The target is a bacterial HicA family toxin from a type II toxin-antitoxin system.

Target sequence: MPLKPLPYREVKRRLEAAGFGEVSQKGSHVKFAKSTDEGTRTAIVPRHREITIGTLGSILRQAGISIEEFEVL

Starting minibinder: EEFSDEEFDRIVEEAMRLLDAGDMEELFRFIRDVVRRASPDDAMMLMELFYYYLYLGGDPEDAERLRRLVRQ

Here is the predicted structure of the unmutated complex.
């Protein structure tokens, strides 16, 4: 199933459900981080009303989250 | 130099414009210039953003060029 655009609050909620927490912000970009056995993962999310599919793909790769994992969060 | 919130967002927008236009040499020059004048925290955040944008939106070789720039 393909990704769809999502608002910032939904992306934040799903990242938090995956164990990420907000650690900093600059401009409209918020950095989330999660400690893992392999080290710290980070993901930077724009605070937009609609996060495009392309940007969401970047976020998921940063976070190390597959599309399938993201869709059930 | 610590960027204002508005300046940070404009920097990201300009990089995306250059990427969309396919001006890769100008894009890398722009990124290098911005990162050199940025505070350590701003530079780190910009490099993380630009790496993933290049990986998703461009040639993977270009993303690896950026990674090497960071490790210098």
């Amino acid at each position: 199933m393909p990704l769809k655009p999502l608002p910032y609050r939904e992306v934040k909620r799903r990242l938090e459900a995956a164990g990420f927490g907000e650690v900093s912000q600059k401009g409209s970009h918020v950095k989330f981080a999660k400690s893992t056995d392999e080290g710290t993962r980070t993901a930077i999310v724009p605070r937009h009303r609609e996060i495009t599919i392309g940007t969401l793909g970047s976020i998921l790769r940063q976070a190390g989250i597959s599309i399938e994992e993201f869709e059930v969060l | 130099e610590e960027f204002s919130d508005e300046e940070f967002d404009r920097i990201v927008e300009e990089a995306m414009r250059l990427l969309d236009a396919g001006d890769m040499e100008e894009l890398f020059r722009f990124i290098r210039d911005v990162v050199r004048r940025a505070s350590p925290d701003d530079a780190m955040m910009l490099m993380e953003l630009f790496y993933y944008y290049l990986y998703l939106g461009g040639d993977p070789e270009d993303a690896e060029r950026l990674r090497r720039l960071v490790r210098q």

Every structure and outcome here is a computed prediction, with no experiment to confirm it.

Problem: Binder D5 touches target G27 and hydrogen-bonds to its backbone, while binder F8 rests against target K26 and H29. What follows from swapping D to N at position 5 and F to W at position 8?

Solution: The pair is predicted to be harmless, and the start remains the running best. N5 keeps the G27 contacts, while W8 lies against K26 and hydrogen-bonds to H29. Similar side chains seem to do similar work.

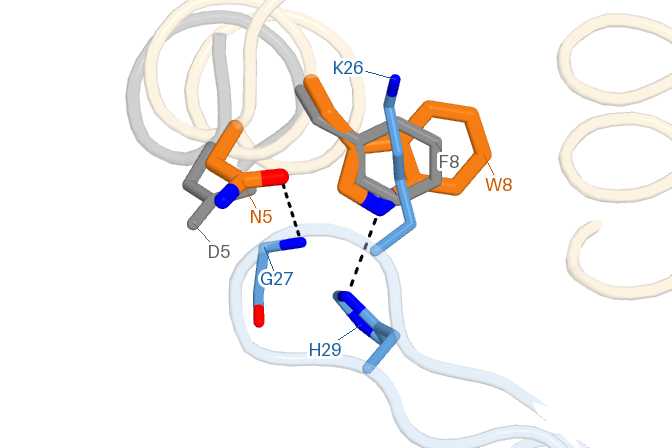
D to N at position 5 and F to W at position 8, old side chains gray and new orange, with target K26, G27 and H29 in blue. The close-ups each come from a single predicted structure, whose polar contacts are dashed; the text counts only contacts that most of the models share.

Problem: Binder E48 makes a salt bridge with target K31, hydrogen-bonds to T42 and touches I44. What if E to V at position 48 accompanies F to L at position 8, beside target K26 and H29?

Solution: This variant is predicted to be very harmful, and no reliable binding arrangement emerges. Losing either the ring or the polar contacts could be responsible.

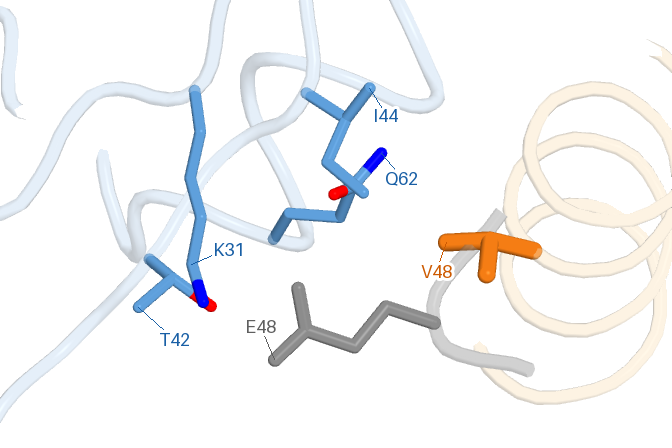
E to V at position 48, with target K31, T42, I44 and Q62.

Problem: Binder F8 touches target K26 and H29, binder L49 touches H29 and I44, and binder Y52 touches R61 and Q62. How do F to A at position 8, L to F at position 49 and Y to K at position 52 fare?

Solution: Together they are predicted to be harmful. The binder's placement becomes uncertain, so contacts cannot single out a culprit.

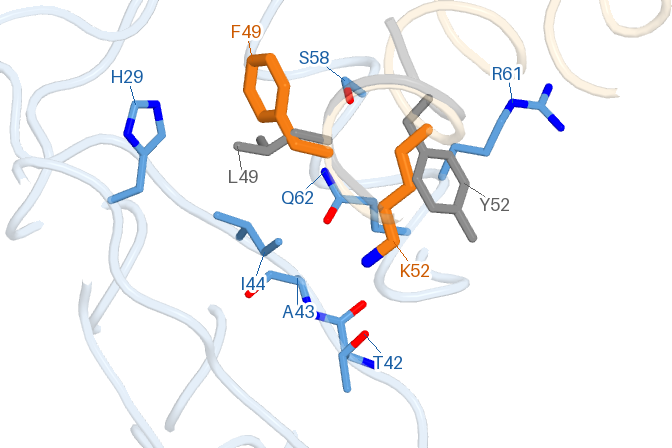
L to F at position 49 and Y to K at position 52, overlaid on the earlier pose near target H29, I44, R61 and Q62.

Problem: Binder E1 has no lasting target contact, whereas E48 meets target K31, T42 and I44. What about E to G at position 1 with E to Q at position 48?

Solution: Predicted to be very helpful, this variant becomes the running best. Q48 gives up the salt bridge, keeps T42 and I44, and adds hydrogen bonds to target Q62 and the T42 backbone. Binder E2 also pairs with target K26, and binder L56 reaches R61. The amide may help because it both donates and accepts hydrogen bonds, though neither swap is tested alone.

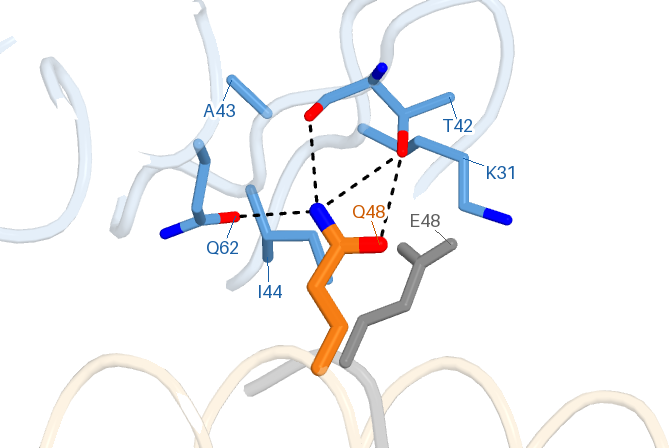
E to Q at position 48, with target K31, T42, I44 and Q62.

Problem: Binder I31, in helix 2, makes no consistent contact with the target. What does I to L at position 31 do?

Solution: The swap is predicted to be helpful and is carried forward. L31 also stays off the target, while binder D42 gains packing against target K26 and binder L56 leaves R61. These shifts do not clearly explain the gain.

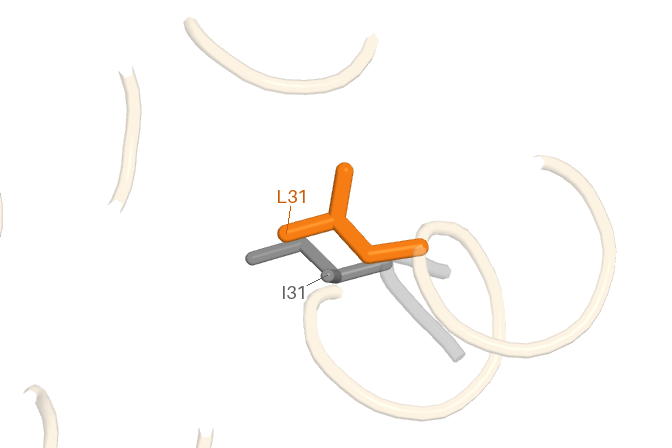
I to L at position 31, with no target residue close enough to draw.

Problem: Binder F8 still lies against target K26 and H29. How does F to Y at position 8 compare?

Solution: It is predicted to be harmful. Y8 keeps both contacts and binder Y53 hydrogen-bonds to target T55, but binder D42 and Y55 lose their packing against target K26 and R61, respectively. The added hydroxyl may nudge the binder out of position.

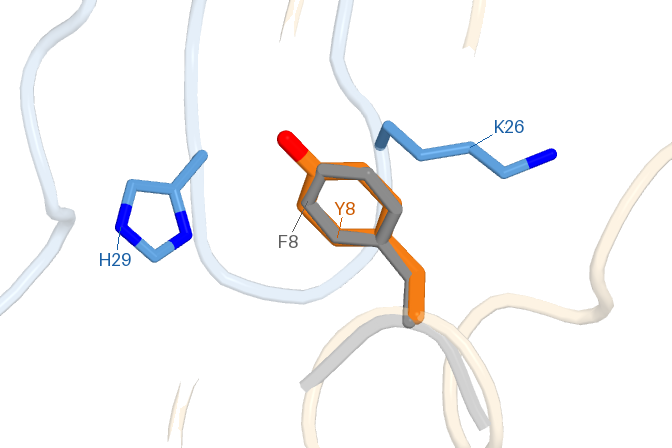
F to Y at position 8, with target K26 and H29.

Problem: Binder L49, in helix 3, sits against target H29 and I44. What comes of L to I at position 49?

Solution: This swap is predicted to be harmless, leaving the running best unchanged. I49 touches the same residues while neighbouring contacts shuffle, suggesting that either hydrophobic shape fits.

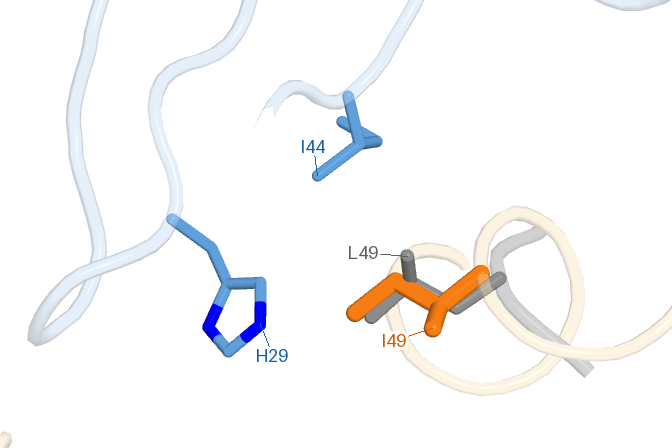
L to I at position 49, with target H29 and I44.

Problem: Binder Q48 hydrogen-bonds to target T42 and Q62 and touches I44. What happens with Q to N at position 48?

Solution: The change is predicted to be very harmful. N48 has only a hydrogen bond from its backbone to Q62. One carbon shorter, the amide probably cannot reach its partners.

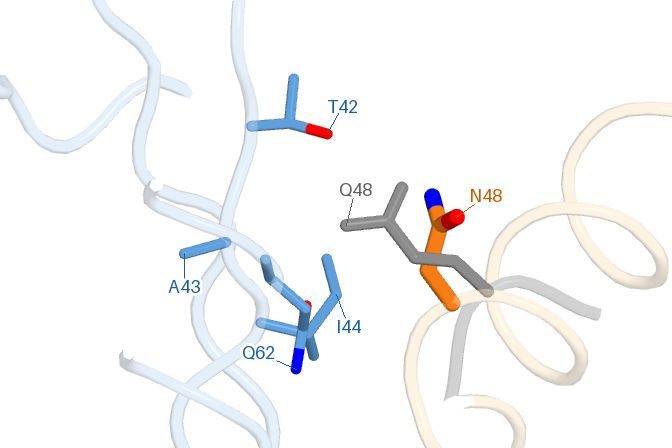
Q to N at position 48, with target T42, I44 and Q62.

Problem: The ring of binder F8 spans target K26 and H29. What is the effect of F to I at position 8?

Solution: Isoleucine here is predicted to be very harmful. It touches only K26, and binder M45 loses H29 too. A broad ring seems better suited to covering this patch than a compact, branched chain.

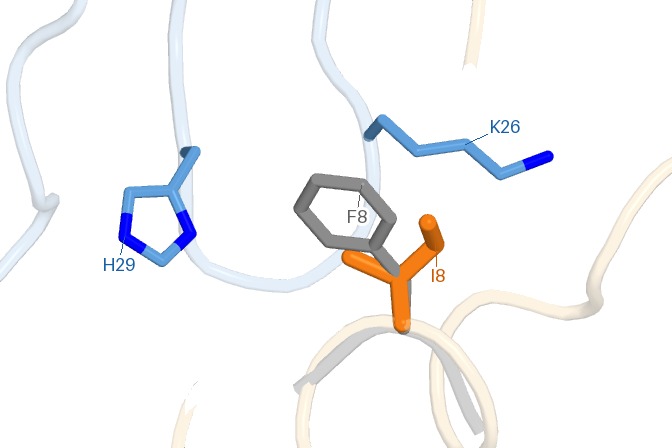
F to I at position 8, with target K26 and H29.

Problem: Binder D41, in helix 3, has no regular partner on the target. How does D to E at position 41 fare?

Solution: It is predicted to be harmless, and the running best stands. E41 only grazes target S24, so the extra length probably offers little.

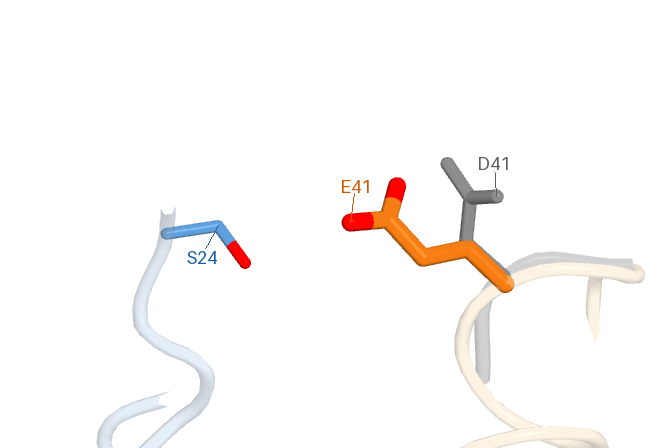
D to E at position 41, with target S24.

Problem: Binder Y52 leans on target R61 and Q62. What follows from Y to L at position 52?

Solution: This single swap is predicted to be very harmful, leaving no dependable pose. Leucine may lack the flat face that those long target side chains lie against.

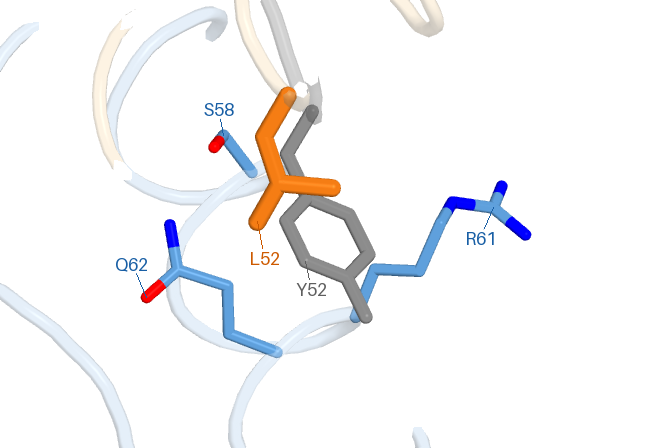
Y to L at position 52, with target S58, R61 and Q62.

Problem: Binder D42 forms a salt bridge with target K26, and binder L56 touches target G57 and S58. What about D to W at position 42 with L to D at position 56?

Solution: The combination is predicted to be very harmful. W42 touches K26 without pairing charges, and binder F3 loses its backbone hydrogen bond to K26. D56 gains a salt bridge with target R61, but the losses at K26 may outweigh it.

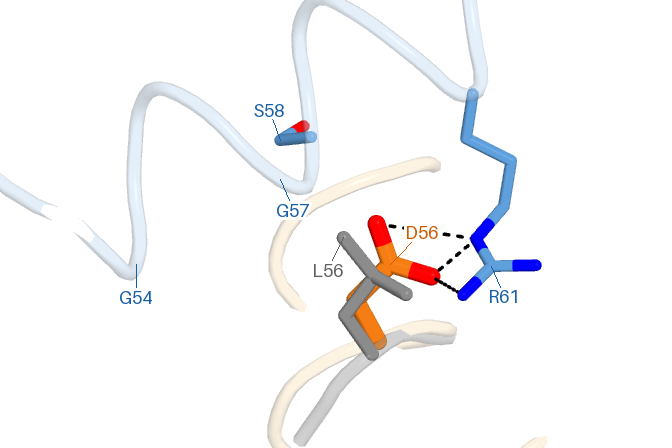
L to D at position 56, with target G57, S58 and R61.

Problem: Binder L27 and R65 lack stable target contacts, while L49 meets target H29 and I44. What results from L to A at position 27, L to I at position 49 and R to E at position 65?

Solution: The trio is predicted to be helpful and joins the running best. I49 keeps both partners and binder Y53 engages target G54 and T55, although binder Q48 loses some hydrogen bonds. Since I49 alone changes little, the other swaps probably contribute, perhaps by adjusting how the helices sit.

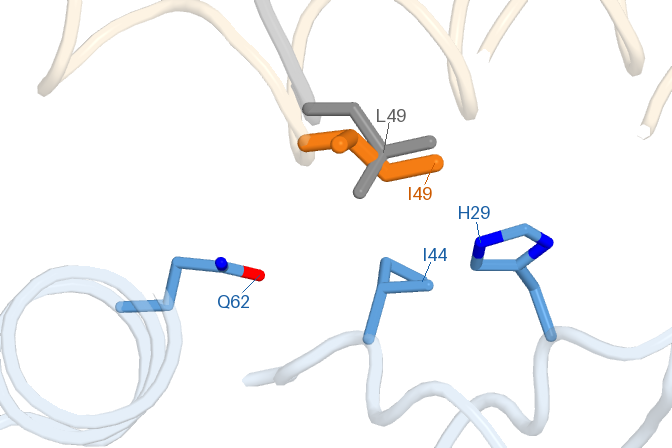
L to I at position 49, with target H29, I44 and Q62.

Problem: Binder D9 nestles against target G27 and S28, hydrogen-bonding to S28 and H29. What does D to N at position 9 do?

Solution: Small as it is, the swap is predicted to be very harmful. N9 keeps the S28 hydrogen bonds but loses the S28 packing and the bond to H29, even as binder Q48 regains contacts. The histidine likely prefers a charged acceptor.

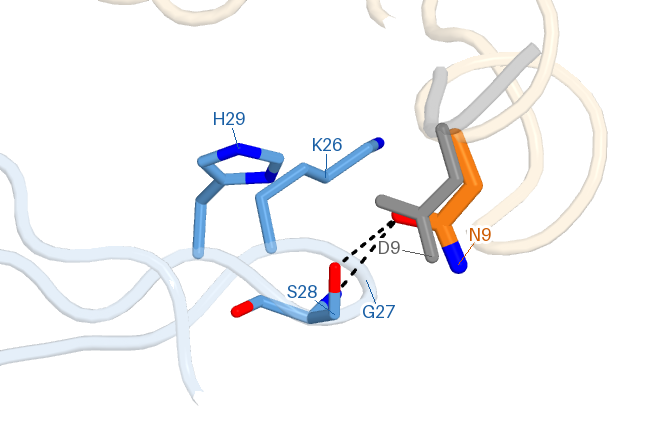
D to N at position 9, with target G27, S28 and H29.

Problem: Binder D42 pairs with target K26. What happens with D to R at position 42?

Solution: Reversing the charge is predicted to be very harmful, and the binder cannot be placed with confidence. Repulsion between arginine and lysine is a plausible cause.

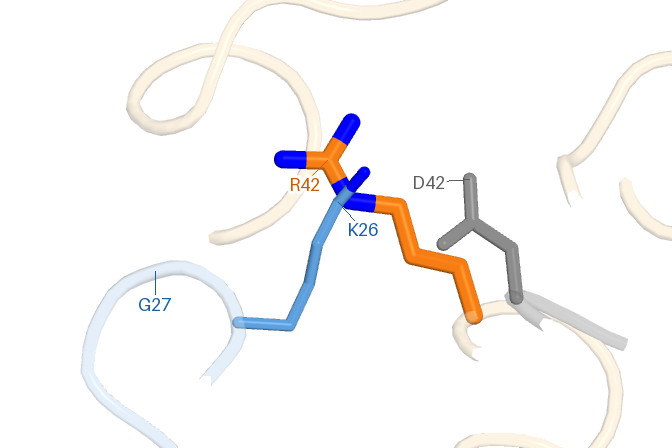
D to R at position 42, overlaid on the earlier pose near target K26 and G27.

Problem: Binder Y52 touches target R61 and Q62, and binder L56 now rests on R61. How do Y to I at position 52 and L to Y at position 56 fare?

Solution: They are predicted to be very harmful together. Y56 keeps R61, but I52 trades it for target S58, and binder Y53 loses its hold on target G54 and T55. As with leucine at 52, the missing ring is the likelier cause.

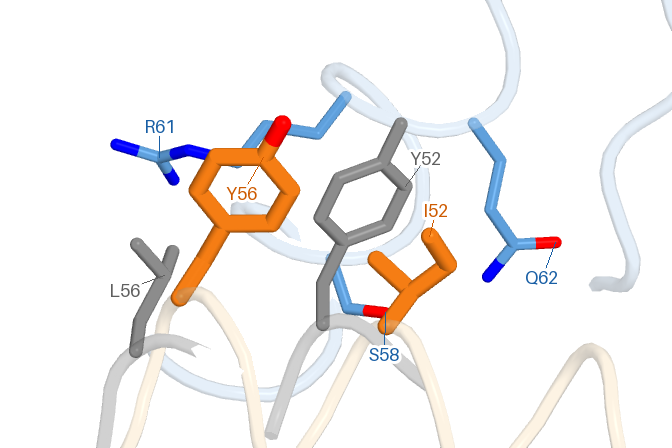
Y to I at position 52 and L to Y at position 56, with target S58, R61 and Q62.

Problem: Binder Y53 hydrogen-bonds to target G54 and T55 and touches S58, while binder L56 meets target R61. What comes of Y to P at position 53 with L to D at position 56?

Solution: This variant is predicted to be helpful and becomes the running best. P53 merely brushes S58, but D56 forms a salt bridge with R61, binder Y52 gains S58, and binder Q48 recovers its bond to the target T42 backbone. The charge pair may drive the gain, though the proline's share is unknown. The result also points to W42 as the trouble in the earlier D56 variant.

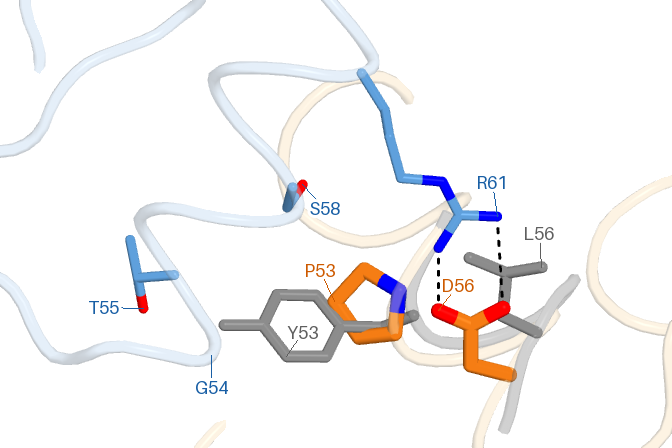
Y to P at position 53 and L to D at position 56, with target G54, T55, S58 and R61.

The best design overall: GEFSDEEFDRIVEEAMRLLDAGDMEEAFRFLRDVVRRASPDDAMMLMQIFYYPLYDGGDPEDAEELRRLVRQ

It carries G1, A27, L31, Q48, I49, P53, D56 and E65, which together are predicted to be very helpful relative to the start and give a confidently modelled interface.

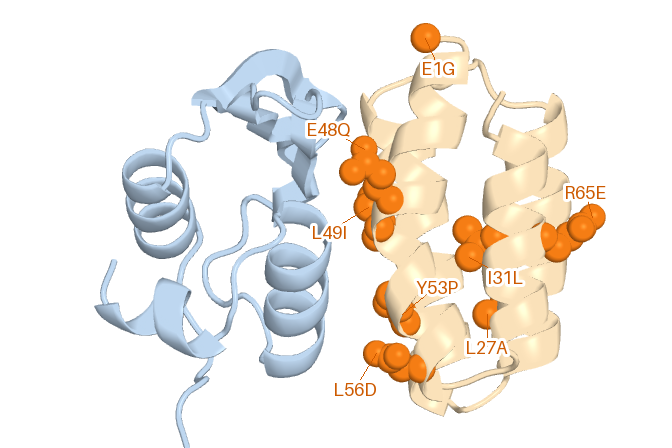
The final complex, target pale blue and binder pale orange, with side chains that differ from the start as orange spheres.

What, then, does this target want? Along target K26 to H29, the predictions favor a binder with phenylalanine at 8, aspartate at 9 for S28 and H29, and aspartate at 42 for K26, with supporting contacts from binder F3, D5, V12 and M45. Across target T42, I44, R61 and Q62, they favor glutamine at 48, leucine or isoleucine at 49, tyrosine at 52 and possibly an acid at 56. They argue against tyrosine or isoleucine at 8, neutralizing 9, a positive charge at 42, a shorter side chain at 48 and removing the ring at 52.